The target is a prolyl-tRNA synthetase associated domain-containing protein from a Geminicoccaceae bacterium.

Target sequence: MRTRSDLMAFLADMNMDVTVTDHPPVFTVDEAQLHTAHLPGGHVKNLFLVDKTGEYWLVTCLDGQPLKVNALARFLGAPRFSFAKEEPLFELLGVRPGSVTPLALINDVACRVRPVIDEKLLRHERVNVHPLENTATVTLSSGDLLRFMRSFGHEPLIVDLDRSLDA

Starting nanobody, numbered sequentially along the chain: QVQLVESGGGLVQAGDSLRLSCAASGLTFSTYTMGWFRQAPGREREFVASISRTGRTTYGTDSVKGRFAISRDNAKNTMYLQMNSLKPEDTAVYYCAAKYDLDYQDEWLYWGQGTQVTVSS

Predicted complex (target, then binder):
């Protein structure tokens, strides 16, 4: 599995303008805000989900986005979701609970994870995501986030997650 | 493989106390929210109490609050439920459960096999 150091080397090789902020481990939005609220751009949460057919999904959205997980499954055309357990999280994405990030797609070389991005996140020029560790935050452009995901063969499904609430 | 193993159940009289334990293995215990649920025969499983990674507690009903106390010992990978002033309506199988300690995640991912608590009048 790729490490934070491997990821940072890849981002530099892609000529991405990134800023890294180190902080104590954060697990919740409230904890993250204590250390990262001053950073410009969108702040995110990530849901690593599995559907009833065994397909894995990574949903990335702004930390304030309301979600109804069962309605989200219907909206995406998937059977019912559950949160993926720690073993598949590590096997597929190489991260621990609290460190889930779209940058973990660097470890999904077989494209087994289906990424979903809320379009509202992409309206921010900058976004803040973990670099495979919940002890740091990387600030990068939303365009570079998309470029990163596509460089590993992932075409994210870009949706308006507000519409999922009515599904 | 993750295992949650409850112990400390039994038959007691109304007014007695019991302390349940949940020993956890195969997970990074200190990073989870831990919880107790109970299920009486013919009824749906109900939430009793939970304790966050940092020790913040939540209780399911007013009848449980004040009588039951949830705690955890991260060094021993063990969660506890102290049950005082037990009533016959507390009779149930008590289950240990674990979920990610995340604001937006309500799903309990791991469950124990349960321990029987029987309170006679």
């Amino acid at each position: 599995m790729r490490t934070r150091s491997d990821l940072m080397a890849f981002l530099a090789d892609m000529n991405m303008d990134v800023t890294v902020t180190d902080h104590p481990p954060v697990f919740t939005v409230d904890e993250a805000q204590l250390h990262t609220a001053h950073l410009p751009g969108g702040h995110v949460k990530n849901l690593f989900l599995v559907d009833k057919t065994g397909e894995y999904w990574l949903v990335t959205c702004l930390d304030g986005q309301p979600l109804k997980v069962n309605a989200l499954a219907r909206f995406l055309g998937a059977p019912r979701f559950s949160f993926a357990k720690e073993e598949p999280l590590f096997e597929l994405l190489g991260v621990r609970p609290g460190s889930v990030t779209p940058l973990a797609l660097i470890n999904d070389v077989a494209c087994r994870v289906r990424p979903v991005i809320d379009e509202k996140l992409l309206r921010h020029e900058r976004v803040n995501v973990h670099p495979l560790e919940n002890t740091a935050t990387v600030t990068l452009s939303s365009g570079d986030l998309l470029r990163f995901m596509r460089s590993f063969g992932h075409e994210p499904l870009i949706v308006d997650l507000d519409r999922s609430l009515d599904a | 493989q993750v295992q949650l193993v409850e112990s400390g159940g039994g038959l007691v009289q109304a007014g007695d106390s019991l302390r349940l334990s949940c020993a956890a293995s195969g997970l990074t215990f200190s990073t989870y929210t831990m919880g107790w649920f109970r299920q009486a025969p013919g009824r749906e499983r109900e939430f009793v109490a939970s304790i966050s990674r940092t020790g913040r507690t939540t209780y399911g009903t007013d009848s449980v609050k004040g009588r039951f106390a949830i705690s955890r010992d991260n060094a021993k990978n063990t969660m506890y439920l102290q049950m005082n002033s037990l009533k016959p309506e507390d009779t149930a199988v008590y289950y240990c459960a674990a979920k990610y300690d995340l604001d937006y995640q309500d799903e309990w991912l791991y469950w124990g096999q349960g321990t029987q608590v029987t309170v006679s009048s």

All structures and binding outcomes here come from computation, and none has been measured.

The first variant is D103T in CDR3. The aspartate rests against target T28 and hydrogen-bonds to the V29 backbone, close to the like-charged D30. The swap is predicted to impair binding, and the model no longer places the nanobody reliably. Any relief from charge repulsion apparently fails to make up for losing the aspartate.

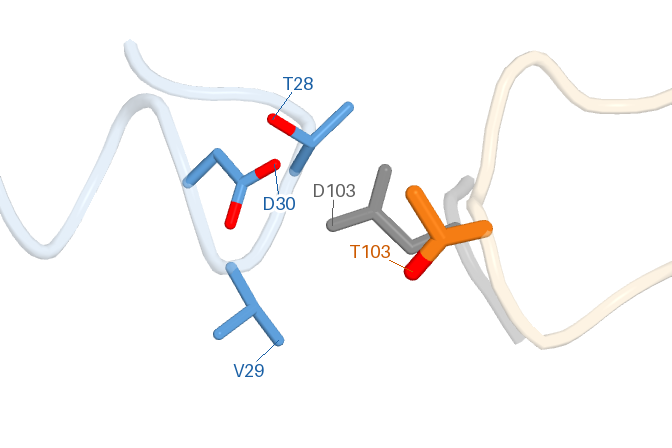
D103T beside target T28, V29 and D30, with the old side chain gray, the new one orange and target residues blue. These views use one predicted model apiece and draw its polar contacts as dashes; the text follows the consensus of the predictions, so the two can differ.

Y100I replaces a CDR3 tyrosine that lies against target K85 and P97 and hydrogen-bonds to the backbone of A84, K85 and E86. This is a predicted loss, with an uncertain pose. Isoleucine is hydrophobic but probably lacks the reach and flat face this site needs.

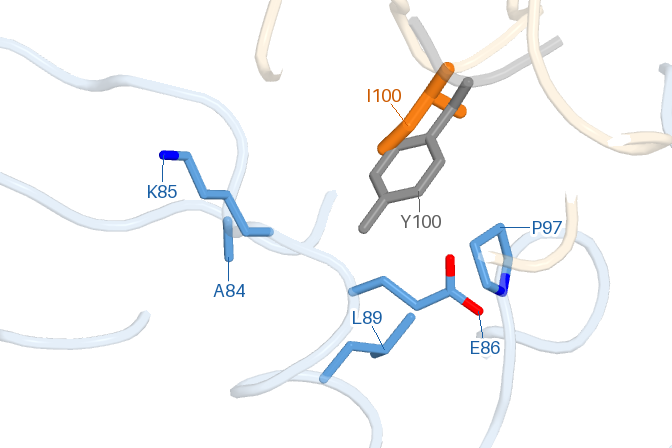
Y100I with target A84, K85, E86 and P97.

R56K changes a CDR2 residue with no consistent target contact and is predicted to be neutral. Lysine makes no lasting contact either, although binder D103 now leans on target V29. The parent stays.

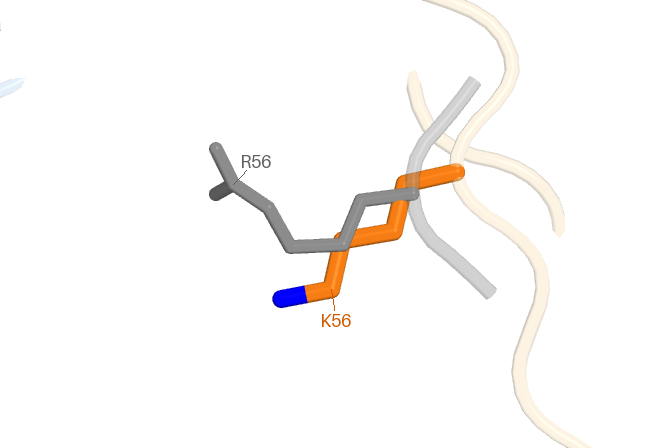
R56K, with no target residue close enough to draw.

Y100K puts lysine in place of the tyrosine on target K85 and P97. It is predicted to be strongly deleterious, and no dependable pose emerges. Losing the ring while adding positive charge beside K85 is a plausible cause.

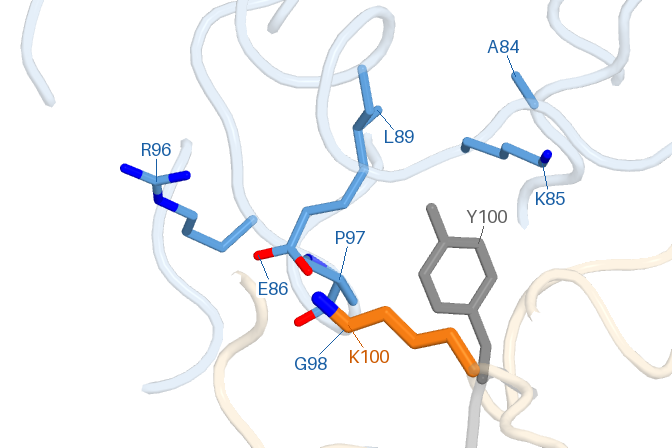
Y100K laid onto the parent's pose, near target K85, E86 and P97.

Q105S shortens a CDR3 residue that touches F83, on a target strand. The result is a predicted gain, making this the new parent. Serine keeps the contact, and binder Y100 now reaches F83 too. A smaller side chain may let the loop settle more closely around that ring.

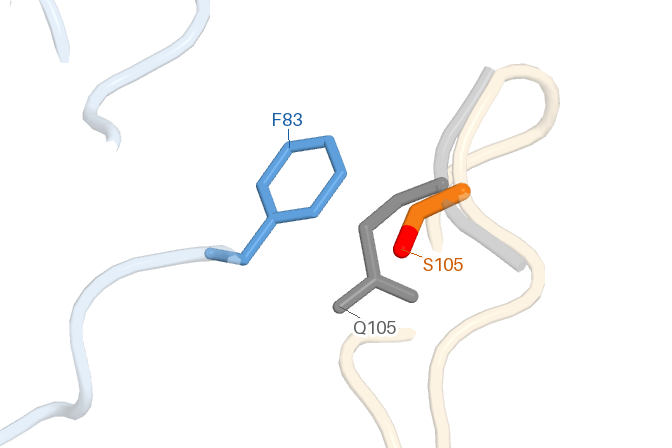
Q105S next to target F83.

Y100Q/Y110N replaces two CDR3 tyrosines. Y100 contacts target F83, P97 and the A84 and E86 backbone, while Y110 lies on K85 and hydrogen-bonds to the E86 backbone. The pair gives a large predicted loss and no trustworthy pose. Amides can hydrogen-bond but probably cannot replace the ring surfaces, though the two effects cannot be separated here.

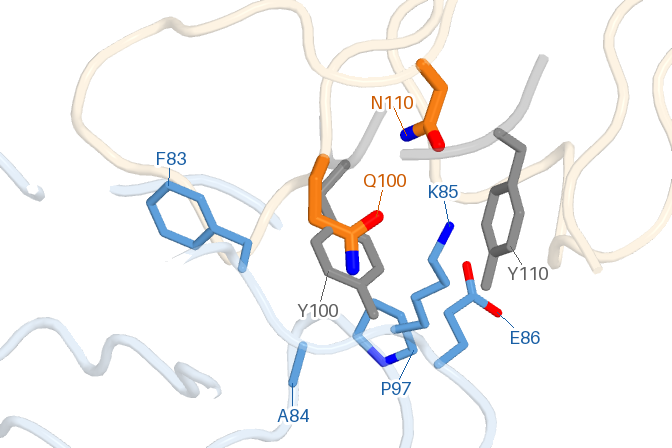
Y100Q/Y110N with target F83, A84, K85, E86 and P97.

S30R lengthens a CDR1 serine that has no regular contact with the target. It is predicted to impair binding. The arginine meets target F27, and binder L102 meets F83, but binder D103 and Y104 lose their hydrogen bonds to the V29 and N46 backbone. The new packing seems to come at CDR3's expense.

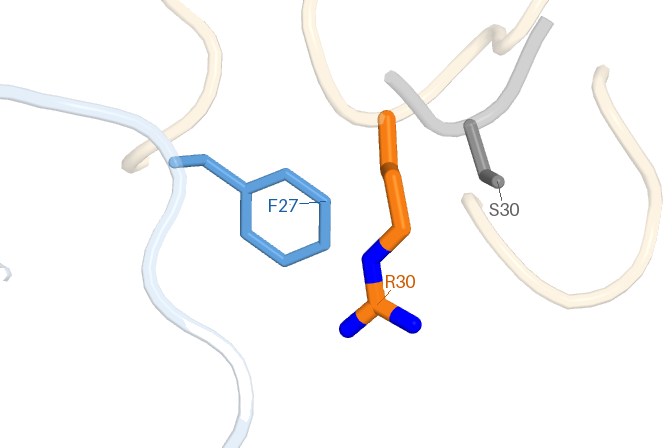
S30R beside target F27.

Y110L changes only the tyrosine that contacts target K85 and the E86 backbone. A large loss is predicted, and the pose becomes unreliable. Leucine has neither a ring to lay along the lysine nor a side chain that can hydrogen-bond, and either could matter.

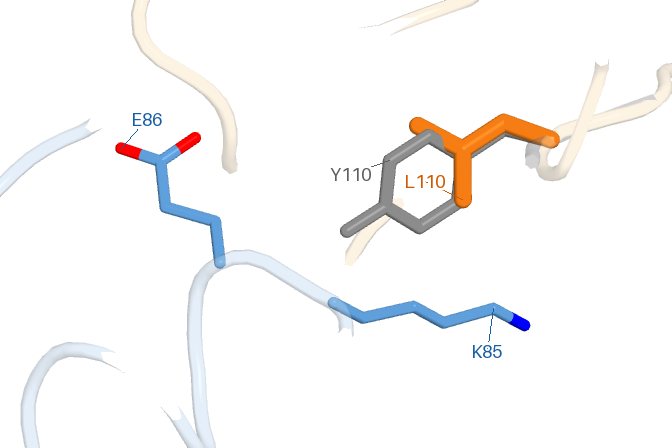
Y110L laid onto the parent's pose, with target K85 and E86.

D103Q replaces the aspartate by target T28, V29 and D30 with a longer, uncharged residue. It is predicted to be strongly deleterious, even though glutamine hydrogen-bonds to target D30 and binder Y100 picks up A84. The contacts do not explain a loss this large, but as with threonine, removing the charge brings no benefit.

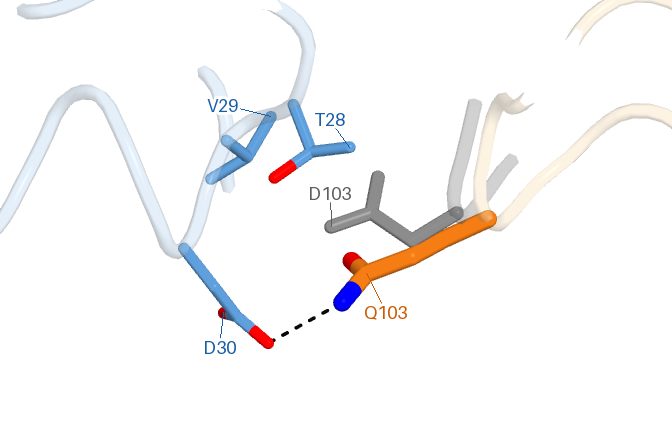
D103Q with target T28, V29 and D30.

L102Y enlarges a CDR3 residue that only grazes target F27. The swap is predicted to be neutral and is not kept. Tyrosine hydrogen-bonds to the target G98 backbone and binder Y100 gains contact with A84, so extra contacts need not add up to a better design.

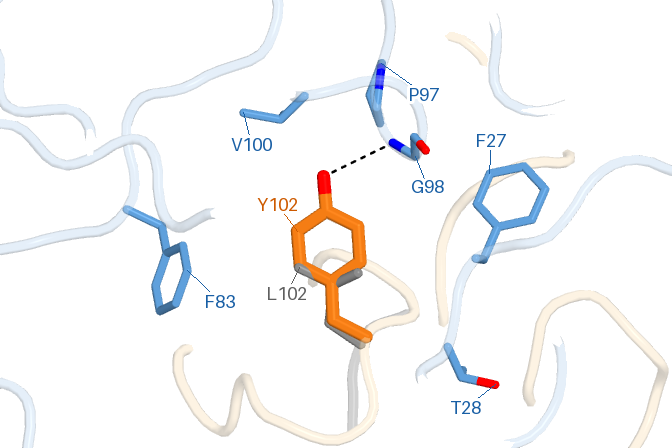
L102Y with target F27, F83, P97 and G98.

Y32R/L102N changes that same leucine along with a CDR1 tyrosine that hydrogen-bonds to E86, in a target helix. The pair is predicted to improve binding and becomes the parent. R32 forms a salt bridge with E86, N102 brushes target F83, and the pose shifts. Binder T28 trades its E86 hydrogen bonds for contact with F27, binder R53 moves from F27 to target T28, and the D103 backbone hydrogen-bonds to target K68. Charge pairing is an appealing explanation, but neither swap can take the credit alone.

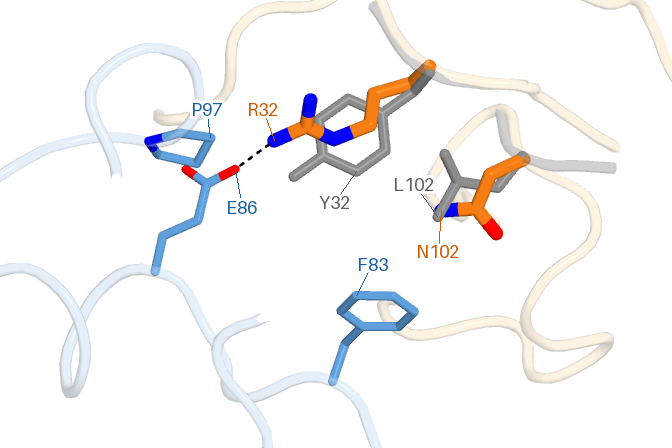
Y32R/L102N with target F83, E86 and P97, the old binder laid onto the new pose.

S30R is tried on this parent, where the serine still has no stable contact. It is predicted to be beneficial and is carried forward. The arginine now forms a salt bridge with target E31. The shifted pose probably brings that partner within reach, which would explain why the same swap fares differently in the two backgrounds.

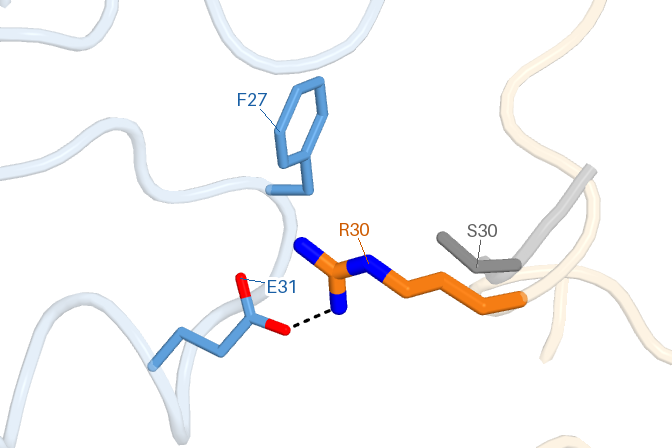
S30R with target F27 and E31.

T31V replaces a CDR1 threonine lying against target F27 and T28. Another gain is predicted, and this becomes the parent. Valine keeps the F27 contact, while binder T28 recovers its hydrogen bonds to E86 and reaches P97. Exchanging a hydroxyl for a methyl preserves the shape and likely suits the phenyl ring better.

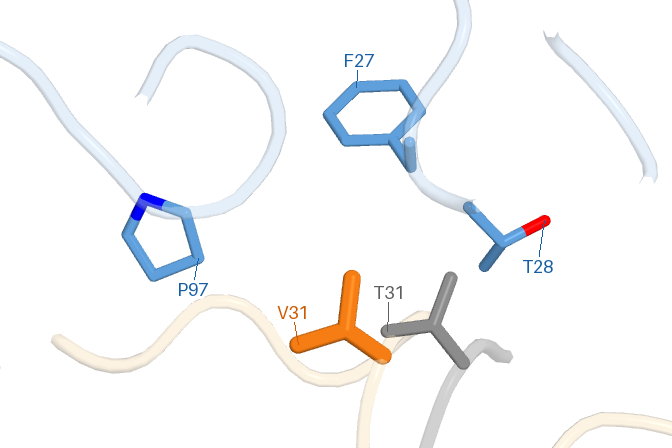
T31V with target F27, T28 and P97.

E107I removes a CDR3 glutamate that hydrogen-bonds to target S82. It is predicted to impair binding severely, leaving the nanobody's placement uncertain. Isoleucine's side chain cannot accept that bond, suggesting that this spot needs a polar partner.

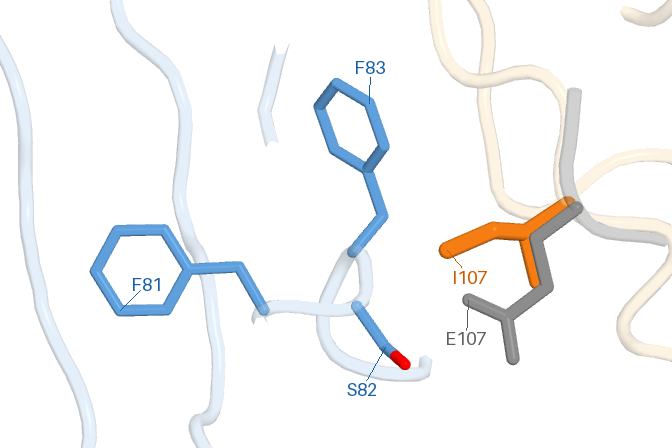
E107I laid onto the parent's pose, with target F81, S82 and F83.

R30S/S105Y takes away the arginine that contacts target F27 and E31, and enlarges the serine on F83. The outcome is a large predicted loss without a convincing pose. The salt bridge is necessarily gone, and tyrosine may crowd a site where shrinking helped, but their shares are unknown.

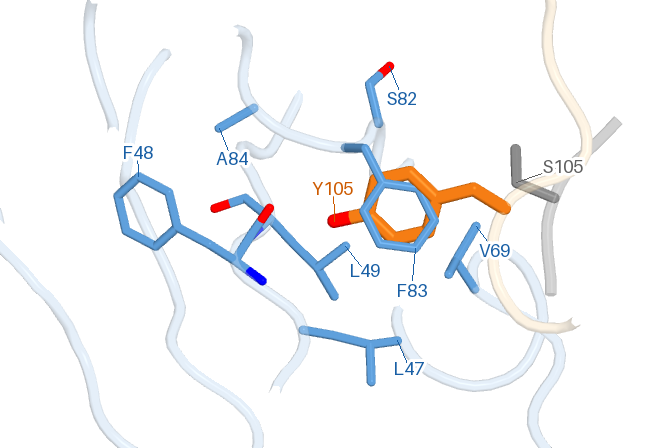
S105Y laid onto the parent's pose, near target L47, V69 and F83.

D103E/L109R alters two CDR3 residues. The D103 backbone hydrogen-bonds to target K68, and L109 lightly touches F83 and K85. The pair is predicted to be strongly deleterious, with no well-supported pose. The longer acid could disturb the loop, or arginine could repel K85, and this variant cannot distinguish the two.

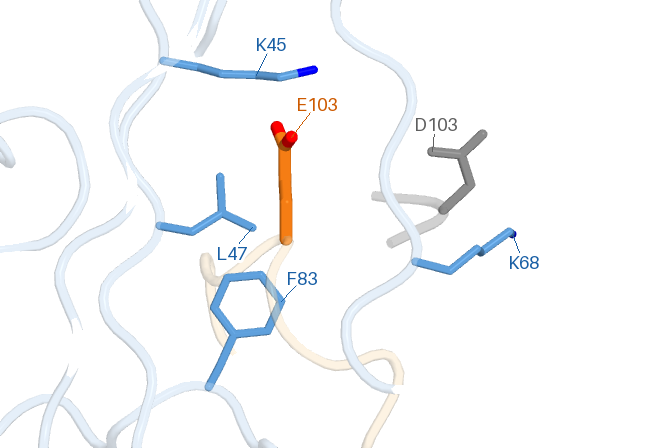
D103E laid onto the parent's pose, near target K45, L47, K68 and F83.

N102S trims the asparagine that now sits against target F83. A large loss is predicted, and the model cannot settle on a pose. Serine may be too short to maintain that contact or support the loop's shape in this parent.

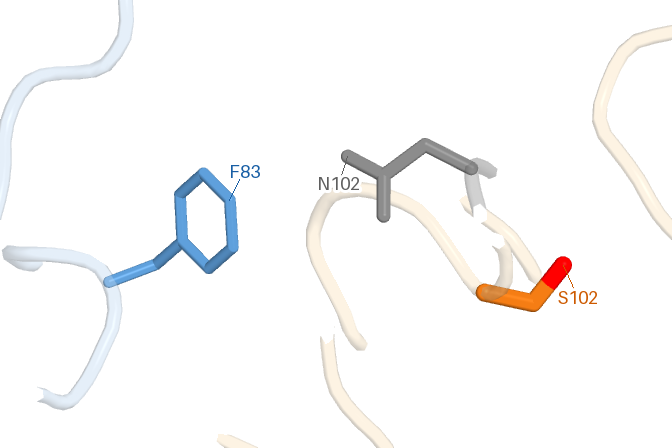
N102S next to target F83.

The best design overall is therefore S30R/T31V/Y32R/L102N/Q105S, which has a confidently modelled interface and is predicted to bind far better than the start.

Final sequence: QVQLVESGGGLVQAGDSLRLSCAASGLTFRVRTMGWFRQAPGREREFVASISRTGRTTYGTDSVKGRFAISRDNAKNTMYLQMNSLKPEDTAVYYCAAKYDNDYSDEWLYWGQGTQVTVSS

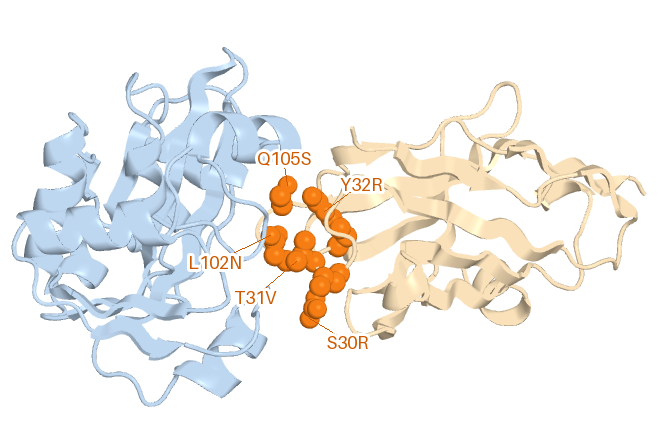
The final complex, with the target pale blue, the binder pale orange and side chains that differ from the start as orange spheres.

For this target, the predictions favor a CDR1 that pairs positive charge with the acidic helical residues: binder R30 with E31 and R32 with E86, joined by CDR2's R53 with D30. The benefit of R30 appears only after Y32R/L102N. Target F27 suits a small hydrophobic side chain at binder position 31.

In CDR3, the predictions favor tyrosines at 100, against target F83 and P97, and at 110, along K85. F83 is also flanked by a small serine at binder 105 and an asparagine at 102. Binder Y104 contacts target K45, L47, L67, V69 and F83, although no swap tests its importance. Keep the hydrogen-bonding glutamate at 107 for target S82, and the aspartate at 103.

The swaps to avoid, by these predictions, are those that strip the ring from binder 100 or 110, make 107 hydrophobic, shrink N102, or neutralize D103 merely because it starts near another acid. Bulk at 105 and positive charge at 109 are also suspect, though each is tested only alongside another swap.